# Designing a minibinder against KefF

The binder covers a largely hydrophobic surface of strands and flanking helices on KefF, the glutathione-regulated potassium-efflux system ancillary protein of Meiothermus luteus. The 75-residue starting design lays a helix against this surface and pairs its second strand with a target strand.

Target sequence: MQGVEGEIEKVRRADLLLFLFPIWWYGMPAIMKGWIDRVFAYGFAYDEAHSFEHGLFRGKQALLCLTTGTRAAYYQEAPERDLLRVLEPIHYGVFAYCGMEVLPPFIAYGPAEMSEAERRETLGAFRGYLQRLAELKPLRFSHSSL

Starting binder: EEFEVEIEEEEVDADLDEAVDFIFELFVDLLFFFADRDDDDDGAFVVIAIIPMDKNDDDDSPKFKIYVHIYRYSS

The two are predicted to dock like this:
């Protein structure tokens, strides 16, 4: 069984990290947060001299693929619900901080509320998304606007 | 009943189409968790896929080594 050091070595060699999860409480599930806390270690993912464009994960990409508990309209009803804003602590605070390029997330809204046809469409879109990863434009961040 | 976290680790050698298919099937499992969940089935899960680039110079087809960690909550 590999420990944290085994995970670190896999991440060191990685070009892409992909996370599939249900968003809970506007964030990642606890087990995913725990993995990041232990694996994105000081001196490996970042240090005092290496963050953002000089981060130790420069050259790596990150992609979130997630589901929500309800339909997209809910997340459009207030700026506090905008999922790109909600995900900023992860996209910017974790991935960009460590120097990673952050690909636009794939979001399946309310899969429990989807019809069978909607699920087929969503799965087709996801497959296409994965096939076109190299063509996606990374998210842009500005230190002055935060 | 108490929550347990089950961890599965898999290593898959794949070309692009195989990698896409493998990740697609994991996302299918995530989507169906909320639609078809039985009381005795696994709860929500998280997948962490770690994808290094294969450096084989003699092969024009890109190859991927995919390390997958699947975390499930179960009763």
């Amino acid at each position: 069984m590999q420990g944290v050091e085994g995970e670190i070595e896999k991440v060191r060699r990685a070009d892409l990290l992909l996370f599939l999860f249900p968003i809970w409480w506007y964030g990642m599930p606890a087990i995913m947060k725990g993995w990041i806390d232990r694996v994105f270690a000081y001196g490996f993912a970042y240090d005092e001299a290496h963050s953002f464009e000089h981060g130790l994960f420069r050259g790596k990409q990150a992609l979130l693929c997630l589901t929500t508990g309800t339909r997209a309209a809910y997340y459009q009803e207030a700026p506090e619900r905008d999922l790109l804003r909600v995900l900023e602590p992860i996209h910017y605070g974790v991935f960009a901080y460590c120097g990673m390029e952050v690909l636009p997330p794939f979001i399946a809204y309310g899969p429990a509320e989807m019809s069978e046809a909607e699920r087929r469409e969503t799965l087709g879109a996801f497959r296409g998304y994965l096939q076109r990863l190299a063509e996606l434009k990374p998210l842009r961040f500005s230190h002055s606007s935060l | 009943e108490e929550f347990e976290v089950e961890i599965e680790e898999e290593e898959v050698d794949a070309d692009l189409d195989e990698a896409v298919d493998f990740i697609f099937e994991l996302f299918v499992d995530l989507l169906f968790f909320f639609a078809d969940r039985d009381d005795d089935d696994d709860g929500a899960f998280v997948v962490i896929a770690i994808i290094p680039m294969d450096k084989n110079d003699d092969d024009d087809s890109p190859k991927f080594k995919i390390y997958v960690h699947i975390y499930r909550y179960s009763s």

All structures and binding effects here are computed, and however plausible, none has been measured. Each variant edits the parent, the best design so far.

## Val20Met/Tyr67Trp

What follows from enlarging a helix residue and a third-strand residue?

Result: Predicted affinity is essentially unchanged, and the parent stays. Met20 touches target Leu130 and Gln131, as valine did, while Trp67 keeps target Lys10 and adds Glu7. The pose shifts, with gains and losses elsewhere that may cancel.

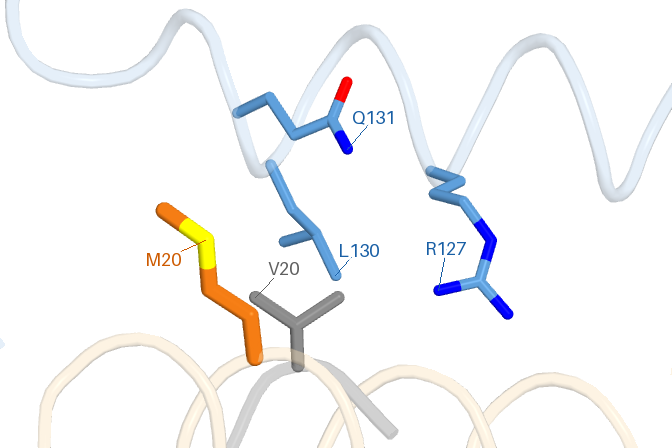
Val20Met near target Arg127, Leu130 and Gln131, with the old side chain gray, the new orange and target residues blue. Only one of the repeated predictions is pictured each time, with dashes for its possible hydrogen bonds; the text counts only contacts that most of the models share.

## Ile23Arg

How does arginine fare at this helix position?

Result: Predicted affinity is far lower, so the edit is dropped. Ile23 nestles among target Leu18, Leu20, Phe126 and Leu130, whereas the variant has no reliable pose. Burying a charge among these oily side chains is probably costly.

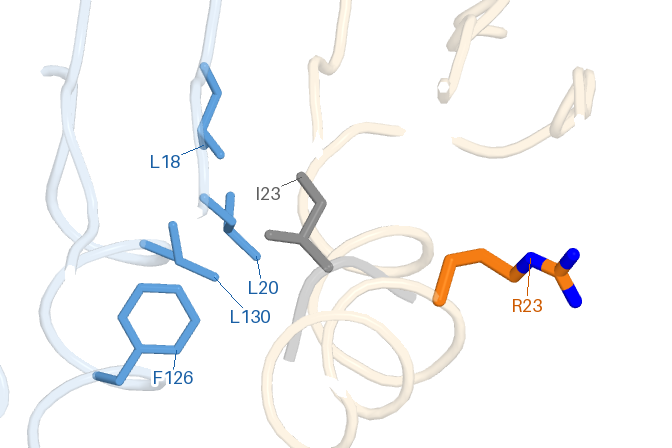
Ile23Arg, overlaid on the parent's pose, with target Leu18, Leu20, Phe126 and Leu130.

## Tyr73Lys

What happens when lysine replaces a third-strand ring?

Result: The edit is predicted to be harmless but is not kept. Tyr73 rests against target Trp24, while lysine finds no lasting partner, suggesting that this contact contributes little.

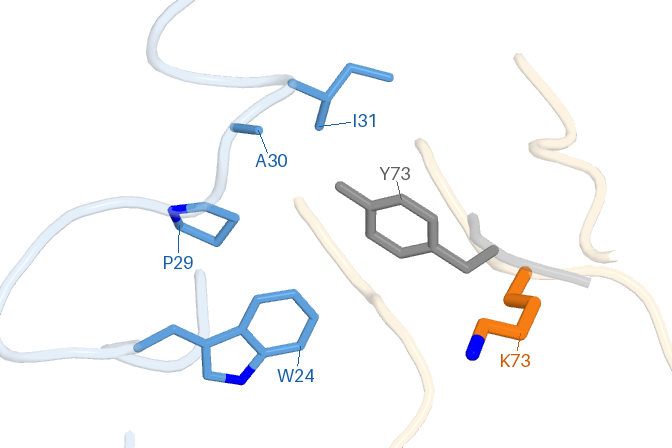
Tyr73Lys near target Trp24 and Ile31.

## Phe32Tyr/Ala35Gly

What comes of adding a hydroxyl and removing a methyl on the helix?

Result: Predicted binding holds level, and the parent stays. Tyr32 retains the contact with target Arg119 and adds a hydrogen bond to Glu116. Position 35 only grazes the target either way. Glycine's poor helix propensity might offset the new bond.

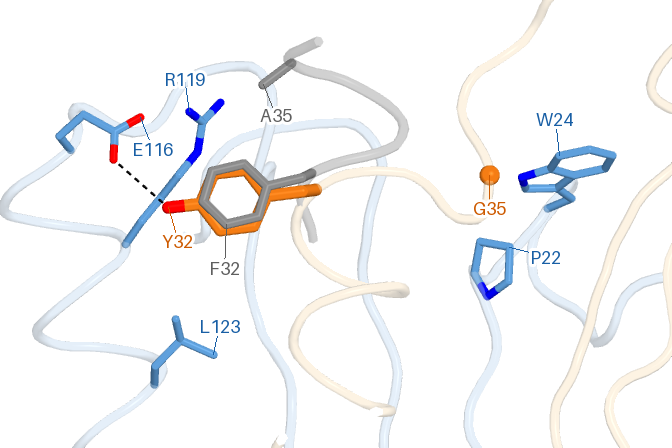
Phe32Tyr/Ala35Gly with target Pro22, Trp24, Glu116 and Arg119.

## Val5Trp/Val47Ile

How do two larger strand residues affect the complex?

Result: They are predicted to destabilize it and are dropped. Trp5 still touches target Ile31, and Ile47 keeps its packing and backbone hydrogen bond with target Leu20. These contacts do not explain the decline.

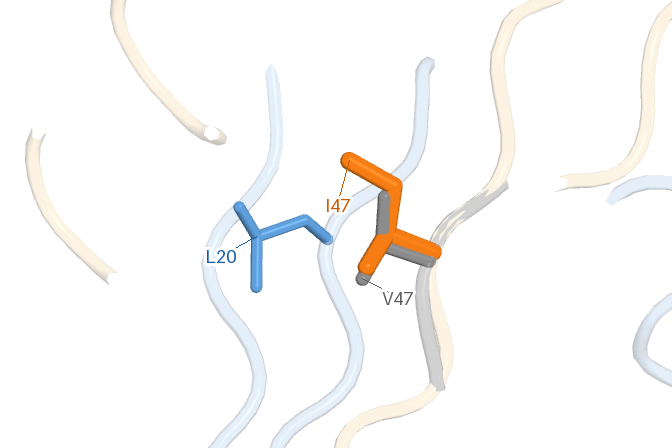
Val47Ile beside target Leu20.

## Phe27His/Leu31Ile

What follows from changing two neighboring turns of the helix?

Result: This is a much poorer predicted binder, and it is discarded. In the parent, Phe27 fills a pocket of target Leu20, Cys65, Phe106, Ala108 and Phe126, and Leu31 meets target Pro111 and Leu123. The variant cannot be placed confidently. Polar histidine may suit that pocket badly, though neither edit is tested alone.

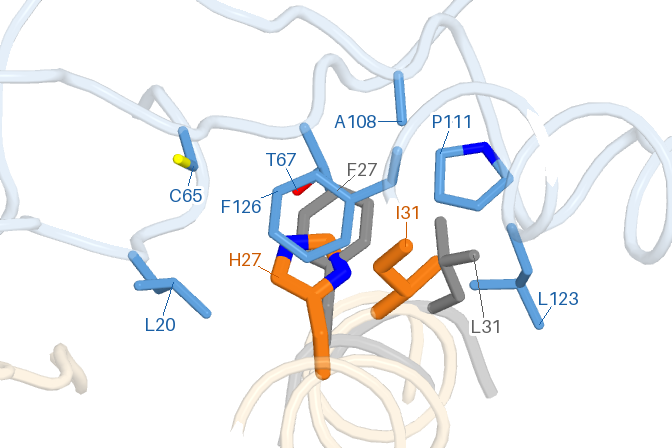
Phe27His/Leu31Ile with target Leu20, Cys65, Pro111, Leu123 and Phe126.

## Tyr73Trp

What does a larger ring do here?

Result: Predicted affinity barely moves, so tyrosine stays. Tryptophan keeps target Trp24 and also reaches Ile31. Like the lysine variant, it suggests a permissive position.

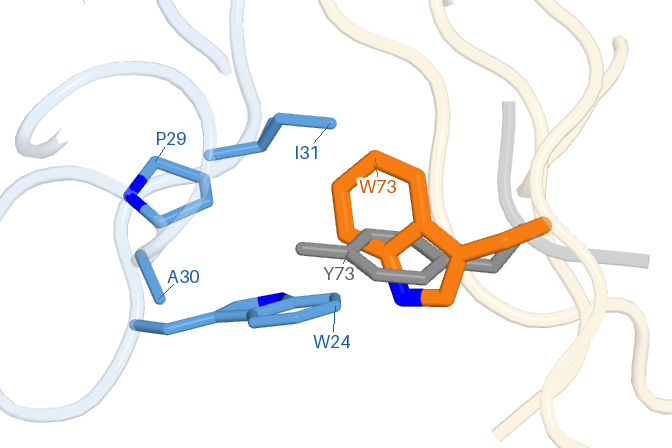
Tyr73Trp near target Trp24 and Ile31.

## Phe27Pro

How does proline fare in the helix?

Result: It is predicted to diminish binding sharply and is rejected. No dependable pose emerges. Proline probably leaves the phenylalanine's pocket unfilled and, lacking a backbone amide hydrogen, may also bend the helix.

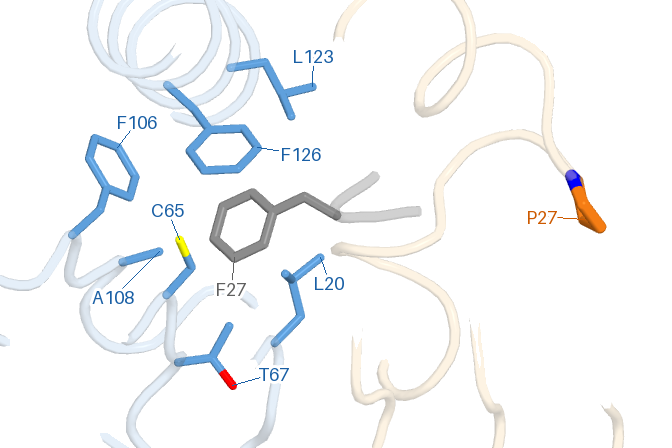
Phe27Pro, overlaid on the parent's pose, with target Leu20, Cys65, Phe106, Ala108 and Phe126.

## Val20Phe/Tyr67Asp

What comes of a ring on the helix and an acid on the third strand?

Result: The pair is predicted to be very harmful and is dropped. Val20 touched target Leu130 and Gln131, and Tyr67 touched target Lys10, but the new pose is uncertain. Phenylalanine may crowd a site that accommodates flexible methionine, or aspartate may weaken the binder's sheet.

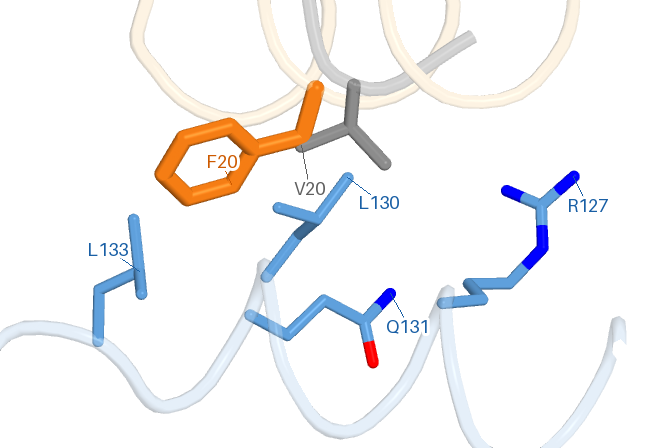
Val20Phe near target Arg127, Leu130 and Gln131.

## Met53Ile

What does a branched side chain do at the end of the second strand?

Result: It is predicted to boost binding, and this variant becomes the parent. Ile53 keeps the backbone hydrogen bond to target Asp15 and now also packs against it. Binder Ala49 and Pro52 gain contacts with target Leu18 and Ala14, respectively. Isoleucine's preference for strands may steady the pairing.

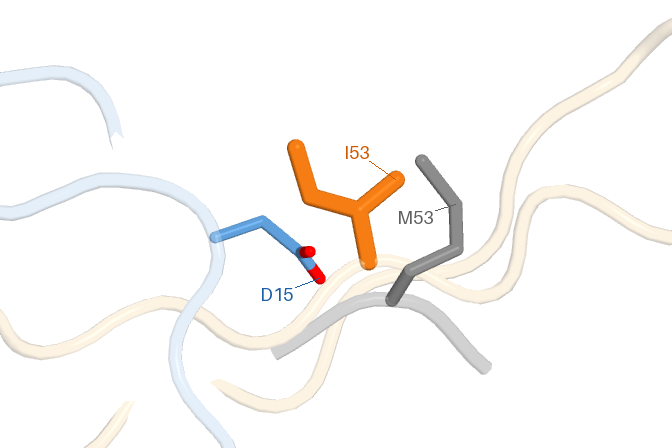
Met53Ile beside target Asp15.

## Phe32Glu/Ile50Arg

How do charges on the helix and second strand affect the complex?

Result: They are predicted to destabilize it greatly, so the parent stays. Glu32 forms a salt bridge with target Arg119, which phenylalanine only packed against. However, Arg50 merely brushes the target, where Ile50 sat against Lys10, Val11, Leu17 and Trp35. That lost packing plausibly outweighs the bridge.

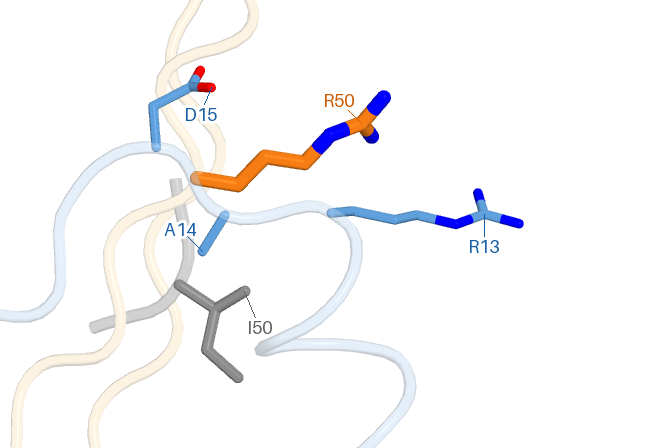
Ile50Arg near target Arg13, Ala14 and Asp15, with the parent overlaid on the new pose.

## Ile48Val

What follows from removing one carbon on the second strand?

Result: Predicted affinity is much lower, and isoleucine stays. Ile48 reaches target Phe19 and Trp35, while valine loses both and instead makes a backbone hydrogen bond with target Leu18. Binder Ala44 and Val46 also lose contacts, suggesting that the longer side chain seats the whole strand.

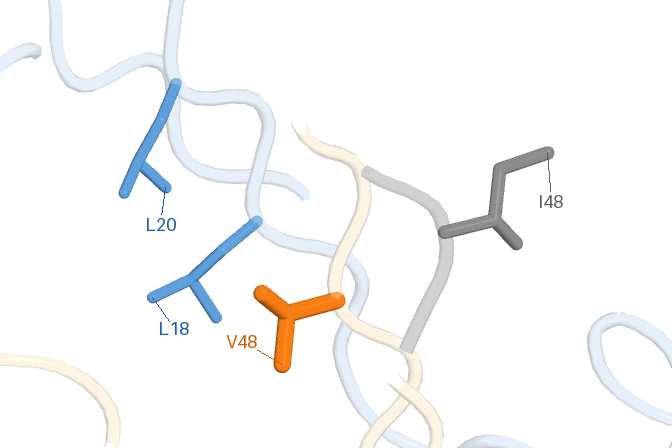
Ile48Val near target Leu18 and Leu20, with the parent overlaid on the new pose.

## Glu9Arg/Pro52His

What comes of reversing a first-strand charge and replacing a second-strand proline?

Result: The variant is a better predicted binder and becomes the parent. Pro52 touched target Arg13 and Ala14. His52 still touches Arg13 and hydrogen-bonds to its backbone and to Asp15. Position 9 has no steady partner before or after. The new bonds may explain the gain, but the charge reversal could also contribute.

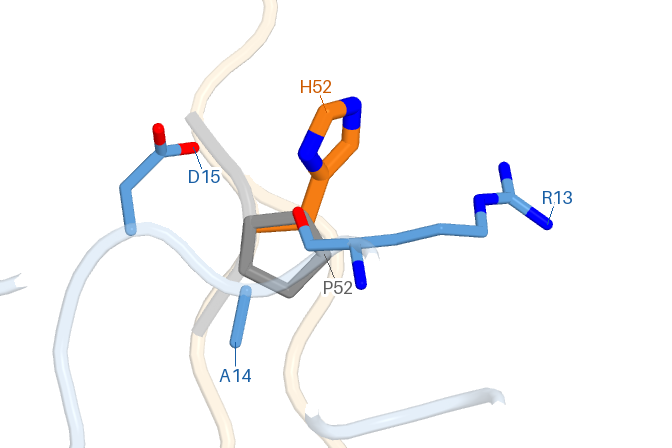
Pro52His with target Arg13, Ala14 and Asp15.

## Ala49Leu/Tyr67Asn

What happens when one strand residue grows and another shrinks?

Result: The pair is predicted to be neutral and is not carried forward. Leu49 preserves alanine's packing and backbone bond with target Leu18, and Asn67 still touches target Lys10. Position 67 apparently needs no ring.

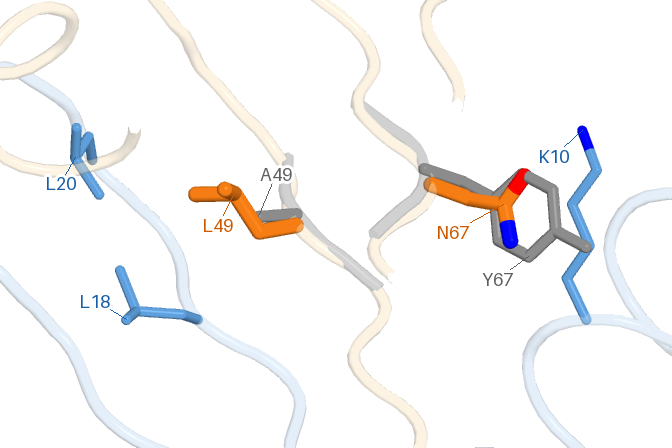
Ala49Leu/Tyr67Asn with target Lys10, Leu18 and Leu20.

## Tyr71Trp

How does a larger ring fare at this third-strand position?

Result: Predicted affinity is lower, so tyrosine stays. Tryptophan keeps target Ile31 and adds Trp35, but binder Ala49 loses target Leu18. The extra bulk may disturb the neighboring paired strand.

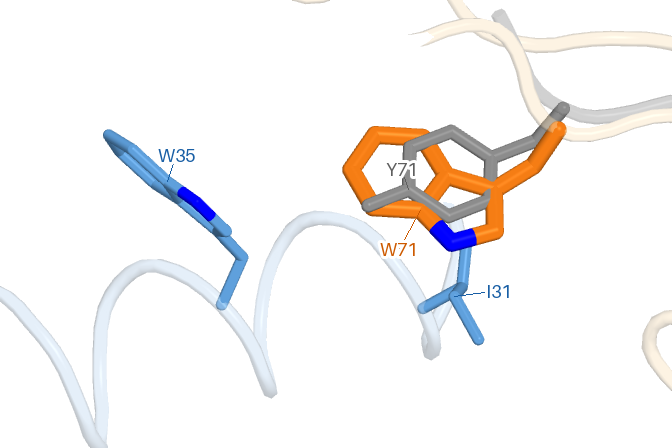
Tyr71Trp with target Ile31 and Trp35.

## Phe27Gln/Leu30Arg

What follows from two polar residues on the helix?

Result: They are predicted to diminish binding severely and are dropped. Phe27 occupied its pocket, and Leu30 lay against target Leu20, Phe21 and Thr67. Neither replacement holds a steady contact, and the pose shifts, probably because this face needs hydrophobic packing.

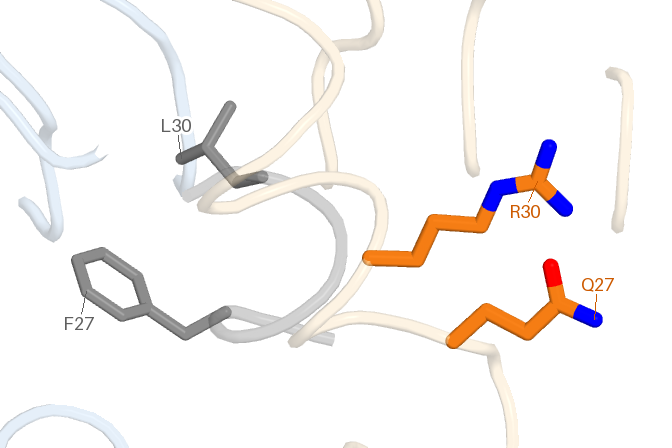
Phe27Gln/Leu30Arg, with the parent overlaid on the new pose and no target residue close enough to draw.

## Leu31Val/Phe34Glu

What comes of a shorter side chain and an acid near the helix's end?

Result: The pair is predicted to be helpful and is kept. Val31 retains target Pro111, Arg119 and Leu123 but loses Thr122. Phe34 had no steady contact in the parent, whereas Glu34 packs against target Pro22, Thr67 and Pro111. Binder Phe27 also gains target Leu123. The helix may sit more snugly, though neither edit can be credited alone.

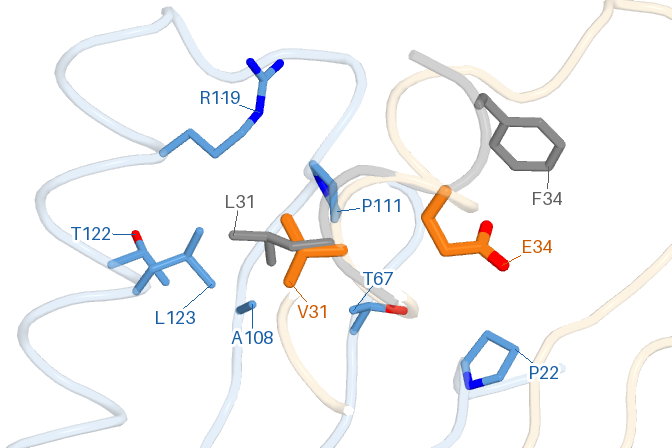
Leu31Val/Phe34Glu with target Pro22, Thr67, Pro111, Arg119 and Leu123.

## The final design

The best design carries Met53Ile, Glu9Arg/Pro52His and Leu31Val/Phe34Glu. Its predicted affinity is far higher than the starting design's, and its interface is modelled confidently.

Final binder: EEFEVEIEREEVDADLDEAVDFIFELFVDLVFFEADRDDDDDGAFVVIAIIHIDKNDDDDSPKFKIYVHIYRYSS

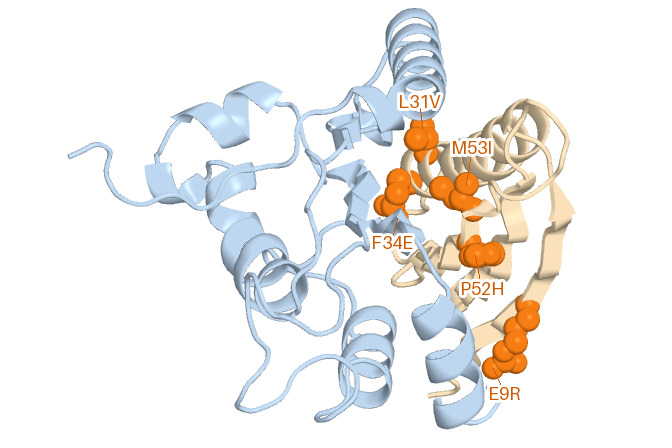
The final complex, with the target pale blue, the binder pale orange and side chains that differ from the start as orange spheres.

## What this target wants

On the binder's helix, the predictions favor hydrophobic Ile23, Phe27 and Leu30 around target Leu20, with Val31 and Glu34 together near target Pro111. Binder Asp21 keeps a salt bridge to target Arg127, though it is never varied.

On the second strand, they favor backbone pairing along target Asp15 to Leu20, with Ile48 and Ile50 reaching target Trp35. Ile53 suits the strand's end, as does hydrogen-bonding His52, tested only alongside Arg9. Binder position 73 is permissive.

The predictions argue against polar residues in the hydrophobic contacts, proline at 27, valine at 48 and tryptophan at 71. An added contact or salt bridge does not by itself raise predicted affinity.